# Fitting a nanobody to ribosomal protein bL21

How does a binder cover a greasy surface while satisfying the charges beside it? That is the problem at this site on bL21, a protein of the bacterial large ribosomal subunit. Its strands expose hydrophobic side chains next to polar ones, and a nearby loop adds a proline and an arginine.

Here is the target: MYAIVESGGKQYKVQEGELFRVELLKSEEGSTLDISDVLAVVDGDNFKFGTPRVEGAKVVCSVLKHDKAKKILVFKYKPKKNYRRKQGHRQPYTLLKVEKIEA

And here is our starting nanobody: QVKLEESGGGSVQAGGSLRLSCAASGHIYRRLMSGWFRQVPGKEREGVARIITRFGLTWYADSVRDRFTISQDNAKNTVYLQMNSLKLEDTAIYYCTLTYRSYSSPDERYEVWGQGTQVTVSS

Modelled complex:
């Protein structure tokens, strides 16, 4: 069984026990939160599709930590001009654990 | 303001195929979910196929499973319904839907429906 949820304008496919990263949230580390923006719940051949939410569904999560993603380098590559520019960027995120999918 | 235009409907013999298109126009920040519904006059509208844009997750009504395929072309903001092995009971008005977020109100989800396109299957 898995769910498709929306958080911070992005969609995530999640299963119970899974760790996943979402856009940074304000919830405190160690707390529990519910994601009610459930777009679909899929259990084998049984689908619940929202219009736009699956009514009564939620994903219960534990807030594990807030952190930043690994540094990525942004290049402007123009080989004919030997143009090189490196910029570091780390995207903030909240790490969640899926405790339960309630459908 | 987002608008949907369905096309590709028409008449076909049983066993034949049709491909419906649904093109979205307007100011869309993020497409979330698209779908096709159908309605026989005098009956309730029923879901046919849905797709979640980011993951391409598809759902089909039991009556059309293995005969219909929903797909998308995100570059064209277009969703398709390939309808194969058509039956008389597939005769209906087909509507596309889109759930999306707008740049002007990114915290709100909107749903929009097309005006419908007729599909008629004859023996």
């Amino acid at each position: 069984m898995y769910a498709i949820v929306e958080s911070g304008g992005k969609q995530y496919k999640v299963q119970e026990g899974e760790l996943f990263r979402v856009e940074l949230l304000k919830s405190e580390e160690g707390s529990t939160l519910d994601i009610s923006d459930v777009l679909a719940v899929v259990d084998g051949d049984n689908f619940k599709f929202g219009t736009p939410r699956v009514e009564g569904a939620k994903v219960v999560c534990s807030v594990l930590k807030h952190d930043k993603a690994k540094k990525i380098l942004v290049f402007k590559y123009k080989p004919k001009k030997n143009y090189r520019r490196k910029q570091g960027h780390r995207q903030p995120y909240t790490l969640l654990k899926v405790e339960k999918i309630e459908a | 303001q987002v608008k949907l235009e369905e096309s590709g409907g028409g008449s076909v013999q049983a066993g034949g195929s049709l491909r419906l298109s649904c093109a979205a126009s307007g100011h869309i920040y993020r497409r979330l979910m698209s779908g096709w519904f159908r309605q026989v006059p005098g009956k309730e509208r029923e879901g046919v196929a849905r797709i979640i844009t980011r993951f391409g997750l598809t759902w089909y009504a039991d009556s059309v499973r293995d005969r219909f395929t929903i797909s998308q072309d995100n570059a064209k903001n277009t969703v398709y319904l390939q309808m194969n092995s058509l039956k008389l009971e597939d005769t209906a008005i087909y509507y596309c839907t889109l759930t999306y977020r707008s740049y002007s109100s990114p915290d709100e989800r909107y749903e929009v429906w097309g005006q419908g396109t007729q599909v008629t299957v004859s023996s």

We number both chains sequentially, without an antibody numbering scheme. All structures and outcomes here are computed, not measured.

At the start, the nanobody's CDR2 lies across target I4, F47 and F49, CDR1 reaches target E6, Q11 and L39, and CDR3 meets target E6, D37, P52 and R53. Each variant edits the best design so far, which we call the parent sequence.

## R to H at position 30, L to F at 32, R to N at 101

In CDR1, R30 hydrogen-bonds to the backbone of target G9, and L32 rests on target E6 and Q11. In CDR3, R101 forms a salt bridge with that E6. This variant's interface is likely worse than that of the parent sequence, and no reliable pose emerges. Losing the salt bridge may matter, but we cannot separate the edits.

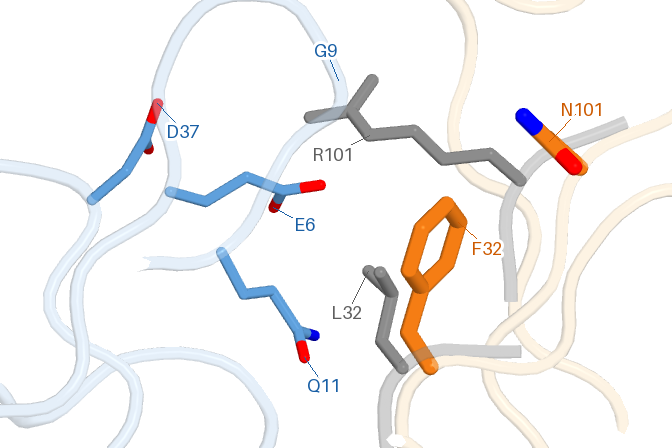
L to F at 32 and R to N at 101 near target E6, Q11 and D37, with old side chains gray, new ones orange and target residues blue. These views use one predicted model apiece and draw its polar contacts as dashes; some don't hold up in repeat predictions, and the text doesn't count them.

## R to S at position 30, T to V at 99, E to H at 111

R30 bonds to target G9, while in CDR3, T99 lies against target P52 and E111 has no lasting partner. This variant should bind more avidly, and it becomes the parent sequence. S30 keeps the hydrogen bond, V99 stays on P52, and H111 still lacks a steady contact. Swapping a hydroxyl for a methyl may suit the proline ring, though no edit is tested alone.

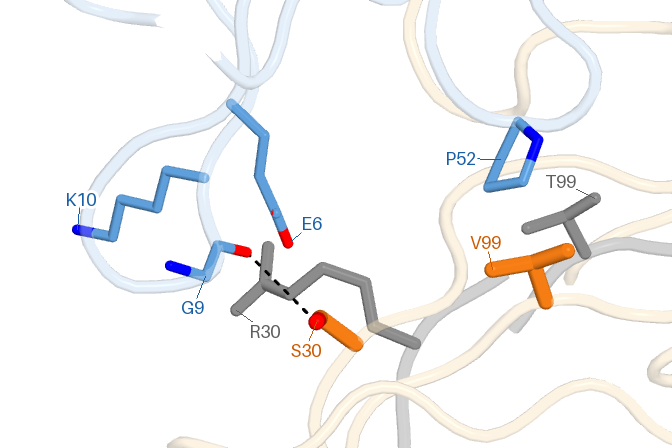
R to S at 30 and T to V at 99, with target G9 and P52.

## R to T at position 31, L to Y at 57, V to I at 99, R to S at 109

The backbone of R31 bonds to target Q11, L57 sits on target I4, F47 and F49, and V99 touches target P52. R109 pairs with target E6 and D37. With these edits, contact should weaken sharply. The model cannot place the variant confidently; crowding by tyrosine at 57 is one possible cause.

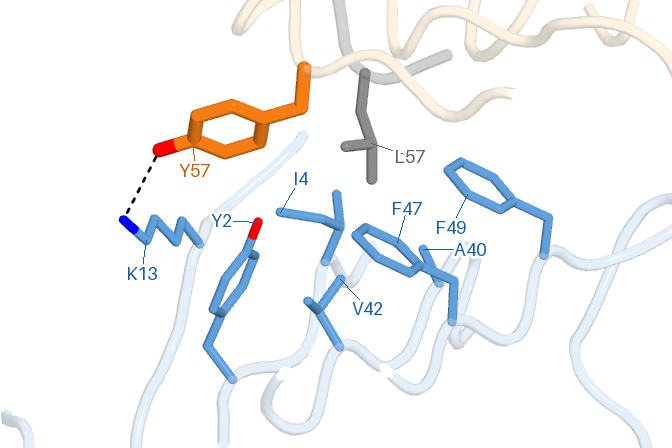
L to Y at 57, with target I4, F47 and F49.

## M to S at position 33

M33, in CDR1, lies against target F49, G50 and P52. The new interface is likely far worse, and no dependable pose appears. A small, polar serine probably cannot replace methionine's hydrophobic bulk.

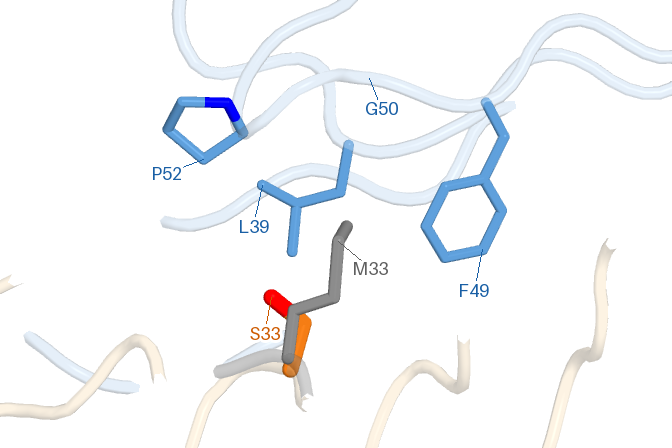
M to S at 33, with target L39, F49, G50 and P52.

## R to I at position 31

R31 bonds to target Q11 through its backbone. The isoleucine variant should bind less avidly. I31 holds no steady contact, while binder R50 leaves target T51 and binder R54 loses its bond to the Q11 backbone. The loops may shift, though the contacts don't tell us why.

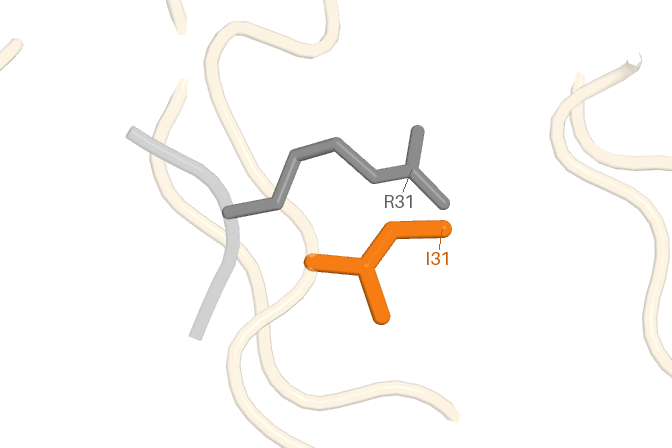
R to I at 31, with no target residue near enough to draw.

## L to D at position 32, I to Y at 52, W to F at 59, R to L at 109

L32 touches target E6 and Q11, I52 covers target I4, L39 and F49, and W59 lies on target F47 and F49. R109 pairs with the target's acids. Once we apply these edits, contact should fall away steeply. No trustworthy pose remains. Aspartate beside E6 could be repelled, and tyrosine could overfill position 52.

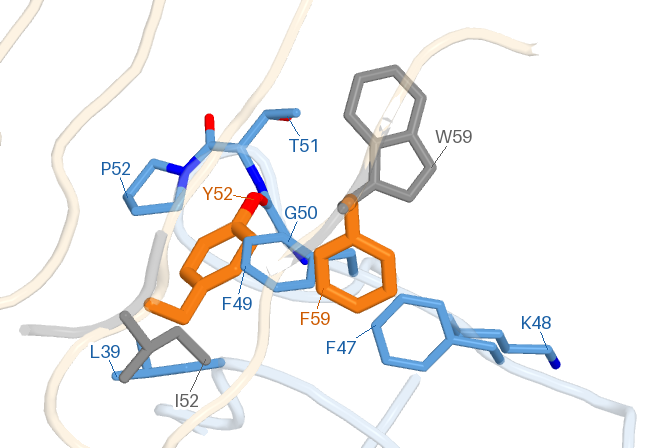
I to Y at 52 and W to F at 59, laid onto the parent's pose near target L39, F47 and F49.

## Y to Q at position 29, R to K at 31, I to Y at 52, L to M at 57

Y29 grazes target G8 and G9, and R31 bonds to target Q11. I52 and L57 share the hydrophobic patch around target I4 and F49. The interface is likely much poorer, with an uncertain pose. Tyrosine at 52 is again a suspect, and again it has company.

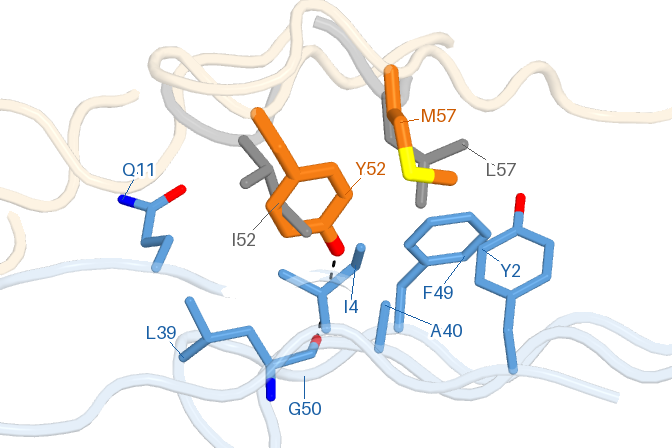
I to Y at 52 and L to M at 57, with target I4, L39 and F49.

## M to V at position 33

We return to M33, on target F49, G50 and P52. The valine variant should bind far less avidly, and it finds no convincing pose. Since valine is hydrophobic too, the position seems to need reach as well.

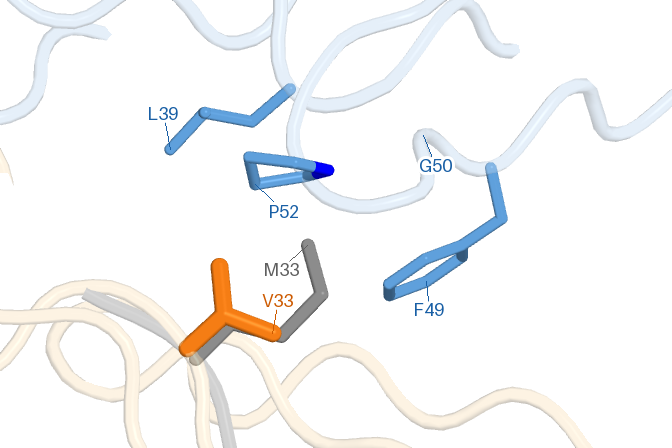
M to V at 33, with target L39, F49, G50 and P52.

## I to V at position 52, R to Y at 54, R to Y at 109

I52 covers target I4, L39 and F49, R54 hydrogen-bonds with target Q11, and R109 pairs with target E6 and D37. Contact should weaken greatly under these edits. Without a reliable pose, we cannot say which disturbed region matters.

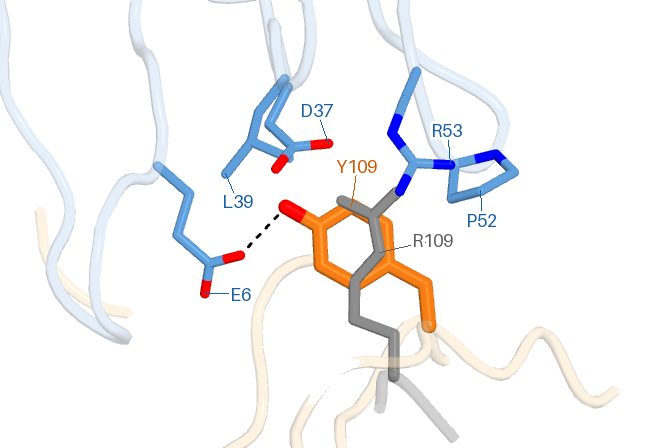
R to Y at 109, with target E6, D37, P52 and R53.

## R to L at position 50, T to S at 53, R to L at 101

R50 leans on target F49 and T51, T53 brushes target Q11, and R101 bridges to target E6. The interface is likely far worse, and the pose is unresolved. As in our first variant, losing R101 is a plausible but unproven cause.

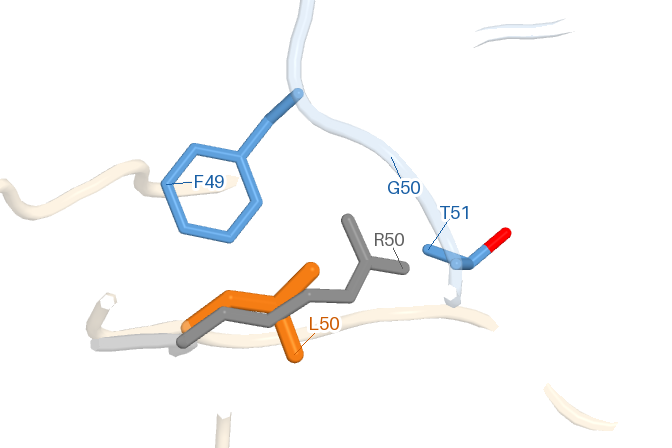
R to L at 50, with target F49, G50 and T51.

## L to R at position 57

L57 nestles against target I4, F47 and F49. The arginine variant should bind much less avidly, and the model settles on no pose. A long, charged side chain probably fits this hydrophobic patch badly.

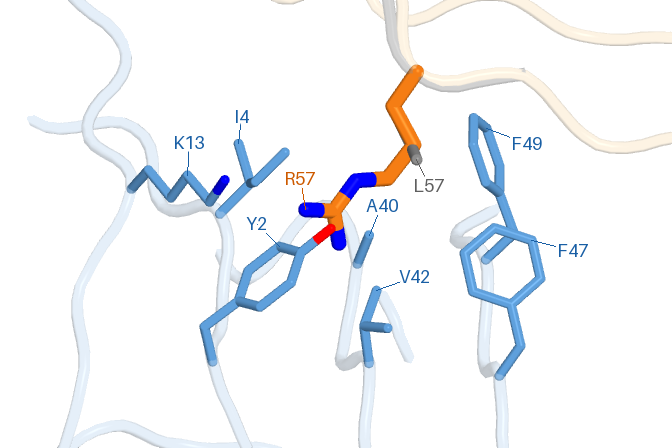
L to R at 57, laid onto the parent's pose near target I4, F47 and F49.

## R to L at position 109

R109 forms salt bridges with target E6 and D37, but it also sits near the positive target R53. With leucine here, contact should strengthen, and we have a new parent sequence. L109 rests on target D37, P52 and R53. Binder L32 gains target Q11 and L39, and H111 reaches target T51, while M33, R50 and I52 give up some packing. Better packing and relief from repulsion may outweigh the lost bridges. Notice that this same edit appeared earlier in a group predicted to be far worse.

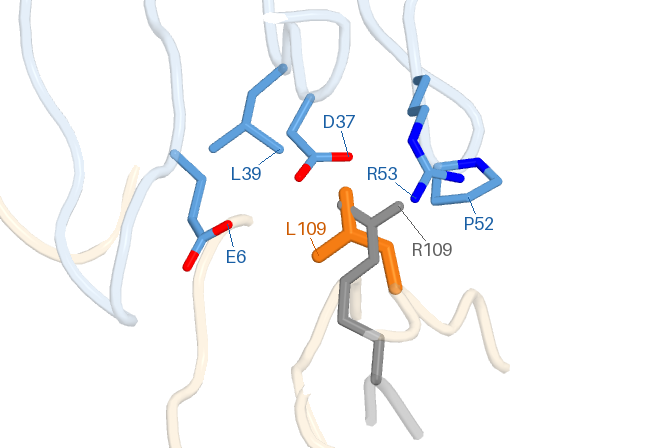
R to L at 109, with target E6, D37, P52 and R53.

## R to T at position 31, M to I at 33, R to N at 54, F to Y at 55

R31 now only skims target Q11, and M33 touches target F49 and G50. R54 bonds with Q11, and F55 spans target I4 and Q11 through K13. The interface is likely better, so all these edits pass into the parent sequence.

T31 has no steady partner, and I33 meets target L39 and G50. N54 and Y55 bond to Q11 through their backbones, with Y55 still on I4 and K13. Binder I52 trades I4 for L39 and F49, and L57 gains F47. Isoleucine at 33 may supply the reach that valine lacks, but the credit belongs to the group.

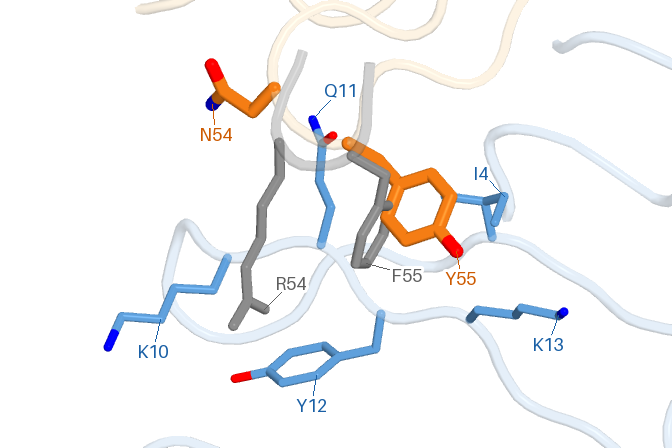
F to Y at 55 and R to N at 54, with target I4, Q11 and K13.

## D to S at position 107

D107, in CDR3, makes only glancing contact with target R53. The serine variant should bind about as well as the parent sequence, which we keep. S107 gains a backbone hydrogen bond to R53, apparently worth little at this edge.

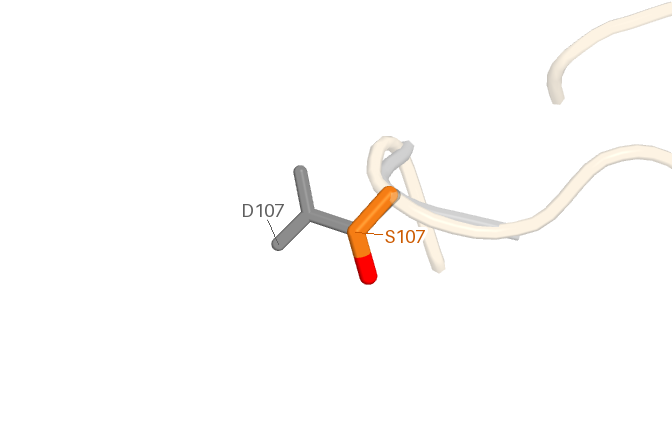
D to S at 107, with no target residue near enough to draw.

## Y to S at position 29, L to Y at 32, I to N at 52, N to A at 54

Y29 has no steady partner, L32 lies on target E6 and L39, I52 covers target L39 and F49, and N54 bonds to target Q11. With these edits, contact should weaken. Y32 and A54 touch Q11, while N52 bonds to it and meets target I4, leaving L39 and F49. Binder Y55 loses its bond to Q11. New hydrogen bonds may not repay the lost hydrophobic cover.

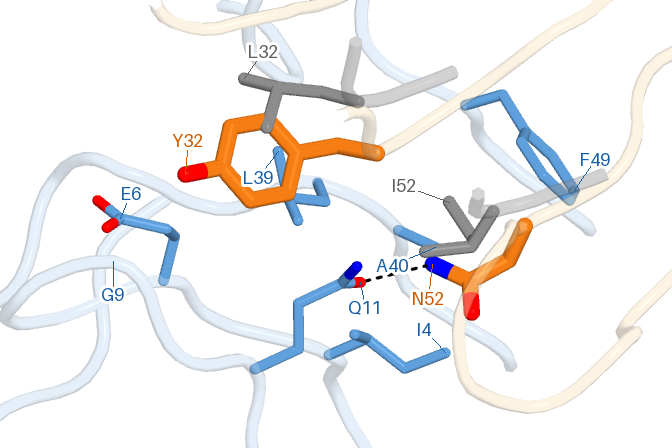
I to N at 52 and L to Y at 32, with target E6, Q11, L39 and F49.

## L to I at position 57

L57 rests on target F47 and F49. Its isomer likely gives a far worse interface. I57 leaves both rings for target Y2, binder I52 loses target L39, and binder Y55 loses its bond to target Q11. Shape seems crucial here: branching nearer the backbone may displace the loop.

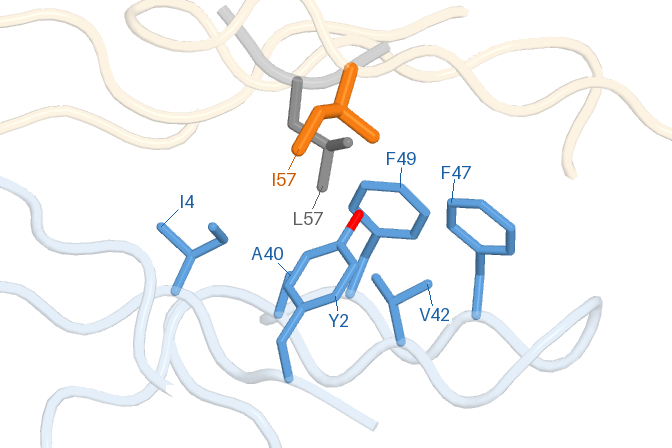
L to I at 57, with target Y2, F47 and F49.

## L to Y at position 32, I to V at 52, Y to F at 55, L to K at 109

L32 touches target E6 and L39, I52 target L39 and F49, Y55 target I4, Q11 and K13, and L109 target P52 and R53. This variant should bind much as the parent sequence does, so the parent stays. Y32 hydrogen-bonds to E6, K109 bridges to E6 and target D37, and V52 and F55 pack on I4. But the backbone bonds from 54 and 55 to Q11 vanish, and binder L57 leaves F49. Gains and losses may cancel.

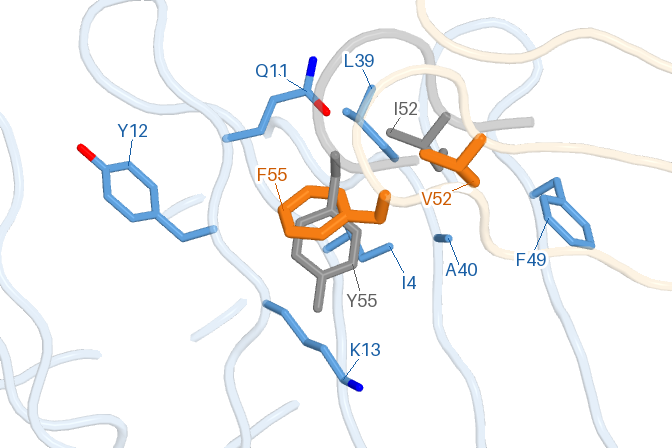
Y to F at 55 and I to V at 52, with target I4, Q11, K13 and F49.

## I to L at position 52, Y to F at 55, L to Y at 109, Y to K at 110

I52 covers target L39 and F49, Y55 meets target I4, Q11 and K13, L109 lies on target P52 and R53, and Y110 grazes P52. Contact should weaken markedly here. L52 and F55 remain well packed, Y109 hydrogen-bonds to target E6 and D37, and K110 has no steady partner. Binder I33 shifts from L39 and G50 to F49 and P52, and the backbone bonds from 54 and 55 to Q11 disappear. These contacts don't explain so large a drop.

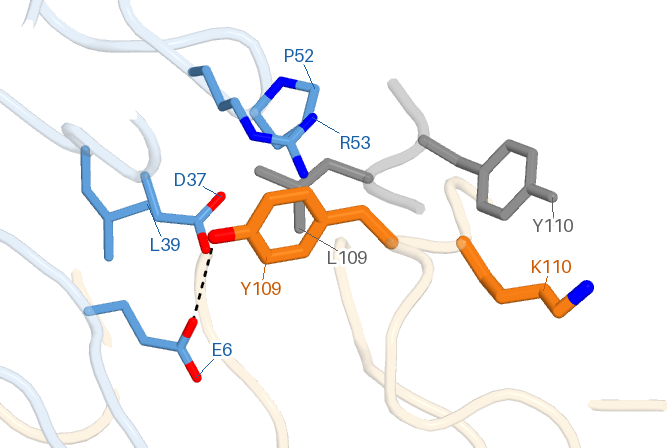
L to Y at 109 and Y to K at 110, with target E6, D37, P52 and R53.

## What this target asks of a binder

Our best design carries S30, T31, I33, N54, Y55, V99, L109 and H111: QVKLEESGGGSVQAGGSLRLSCAASGHIYSTLISGWFRQVPGKEREGVARIITNYGLTWYADSVRDRFTISQDNAKNTVYLQMNSLKLEDTAIYYCTLVYRSYSSPDELYHVWGQGTQVTVSS

It is predicted to bind far better than the start, with moderate confidence in the modelled interface.

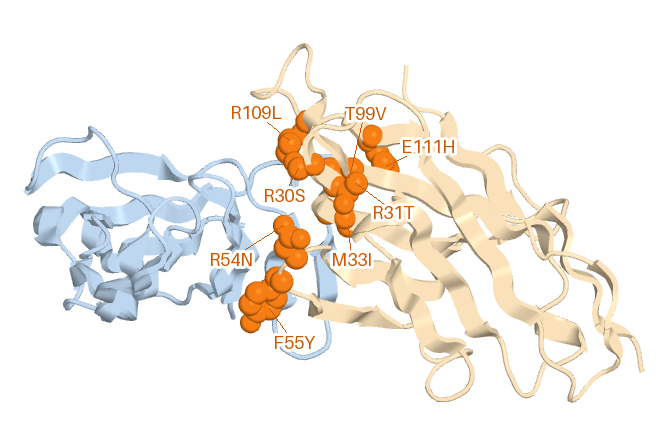
The final complex, with the target pale blue, the binder pale orange and the changed side chains as orange spheres.

The predictions favor a well-fitted hydrophobic core. On the binder, that means L57 and W59 over target F47 and F49, I52 over L39 and F49, and isoleucine or methionine at 33, with L32 and R50 alongside. In CDR3, they favor V99 and L109 against target P52.

Around that core, the preferred design anchors the backbones of N54 and Y55 to target Q11 and lays the Y55 ring on target I4 and K13. It keeps R101 for target E6 and D37, although that arginine is never tested alone.

The clearest things to avoid are serine or valine at 33, arginine or isoleucine at 57, and isoleucine at 31. At 109, beside target R53, the predictions prefer leucine to arginine, even at the price of salt bridges.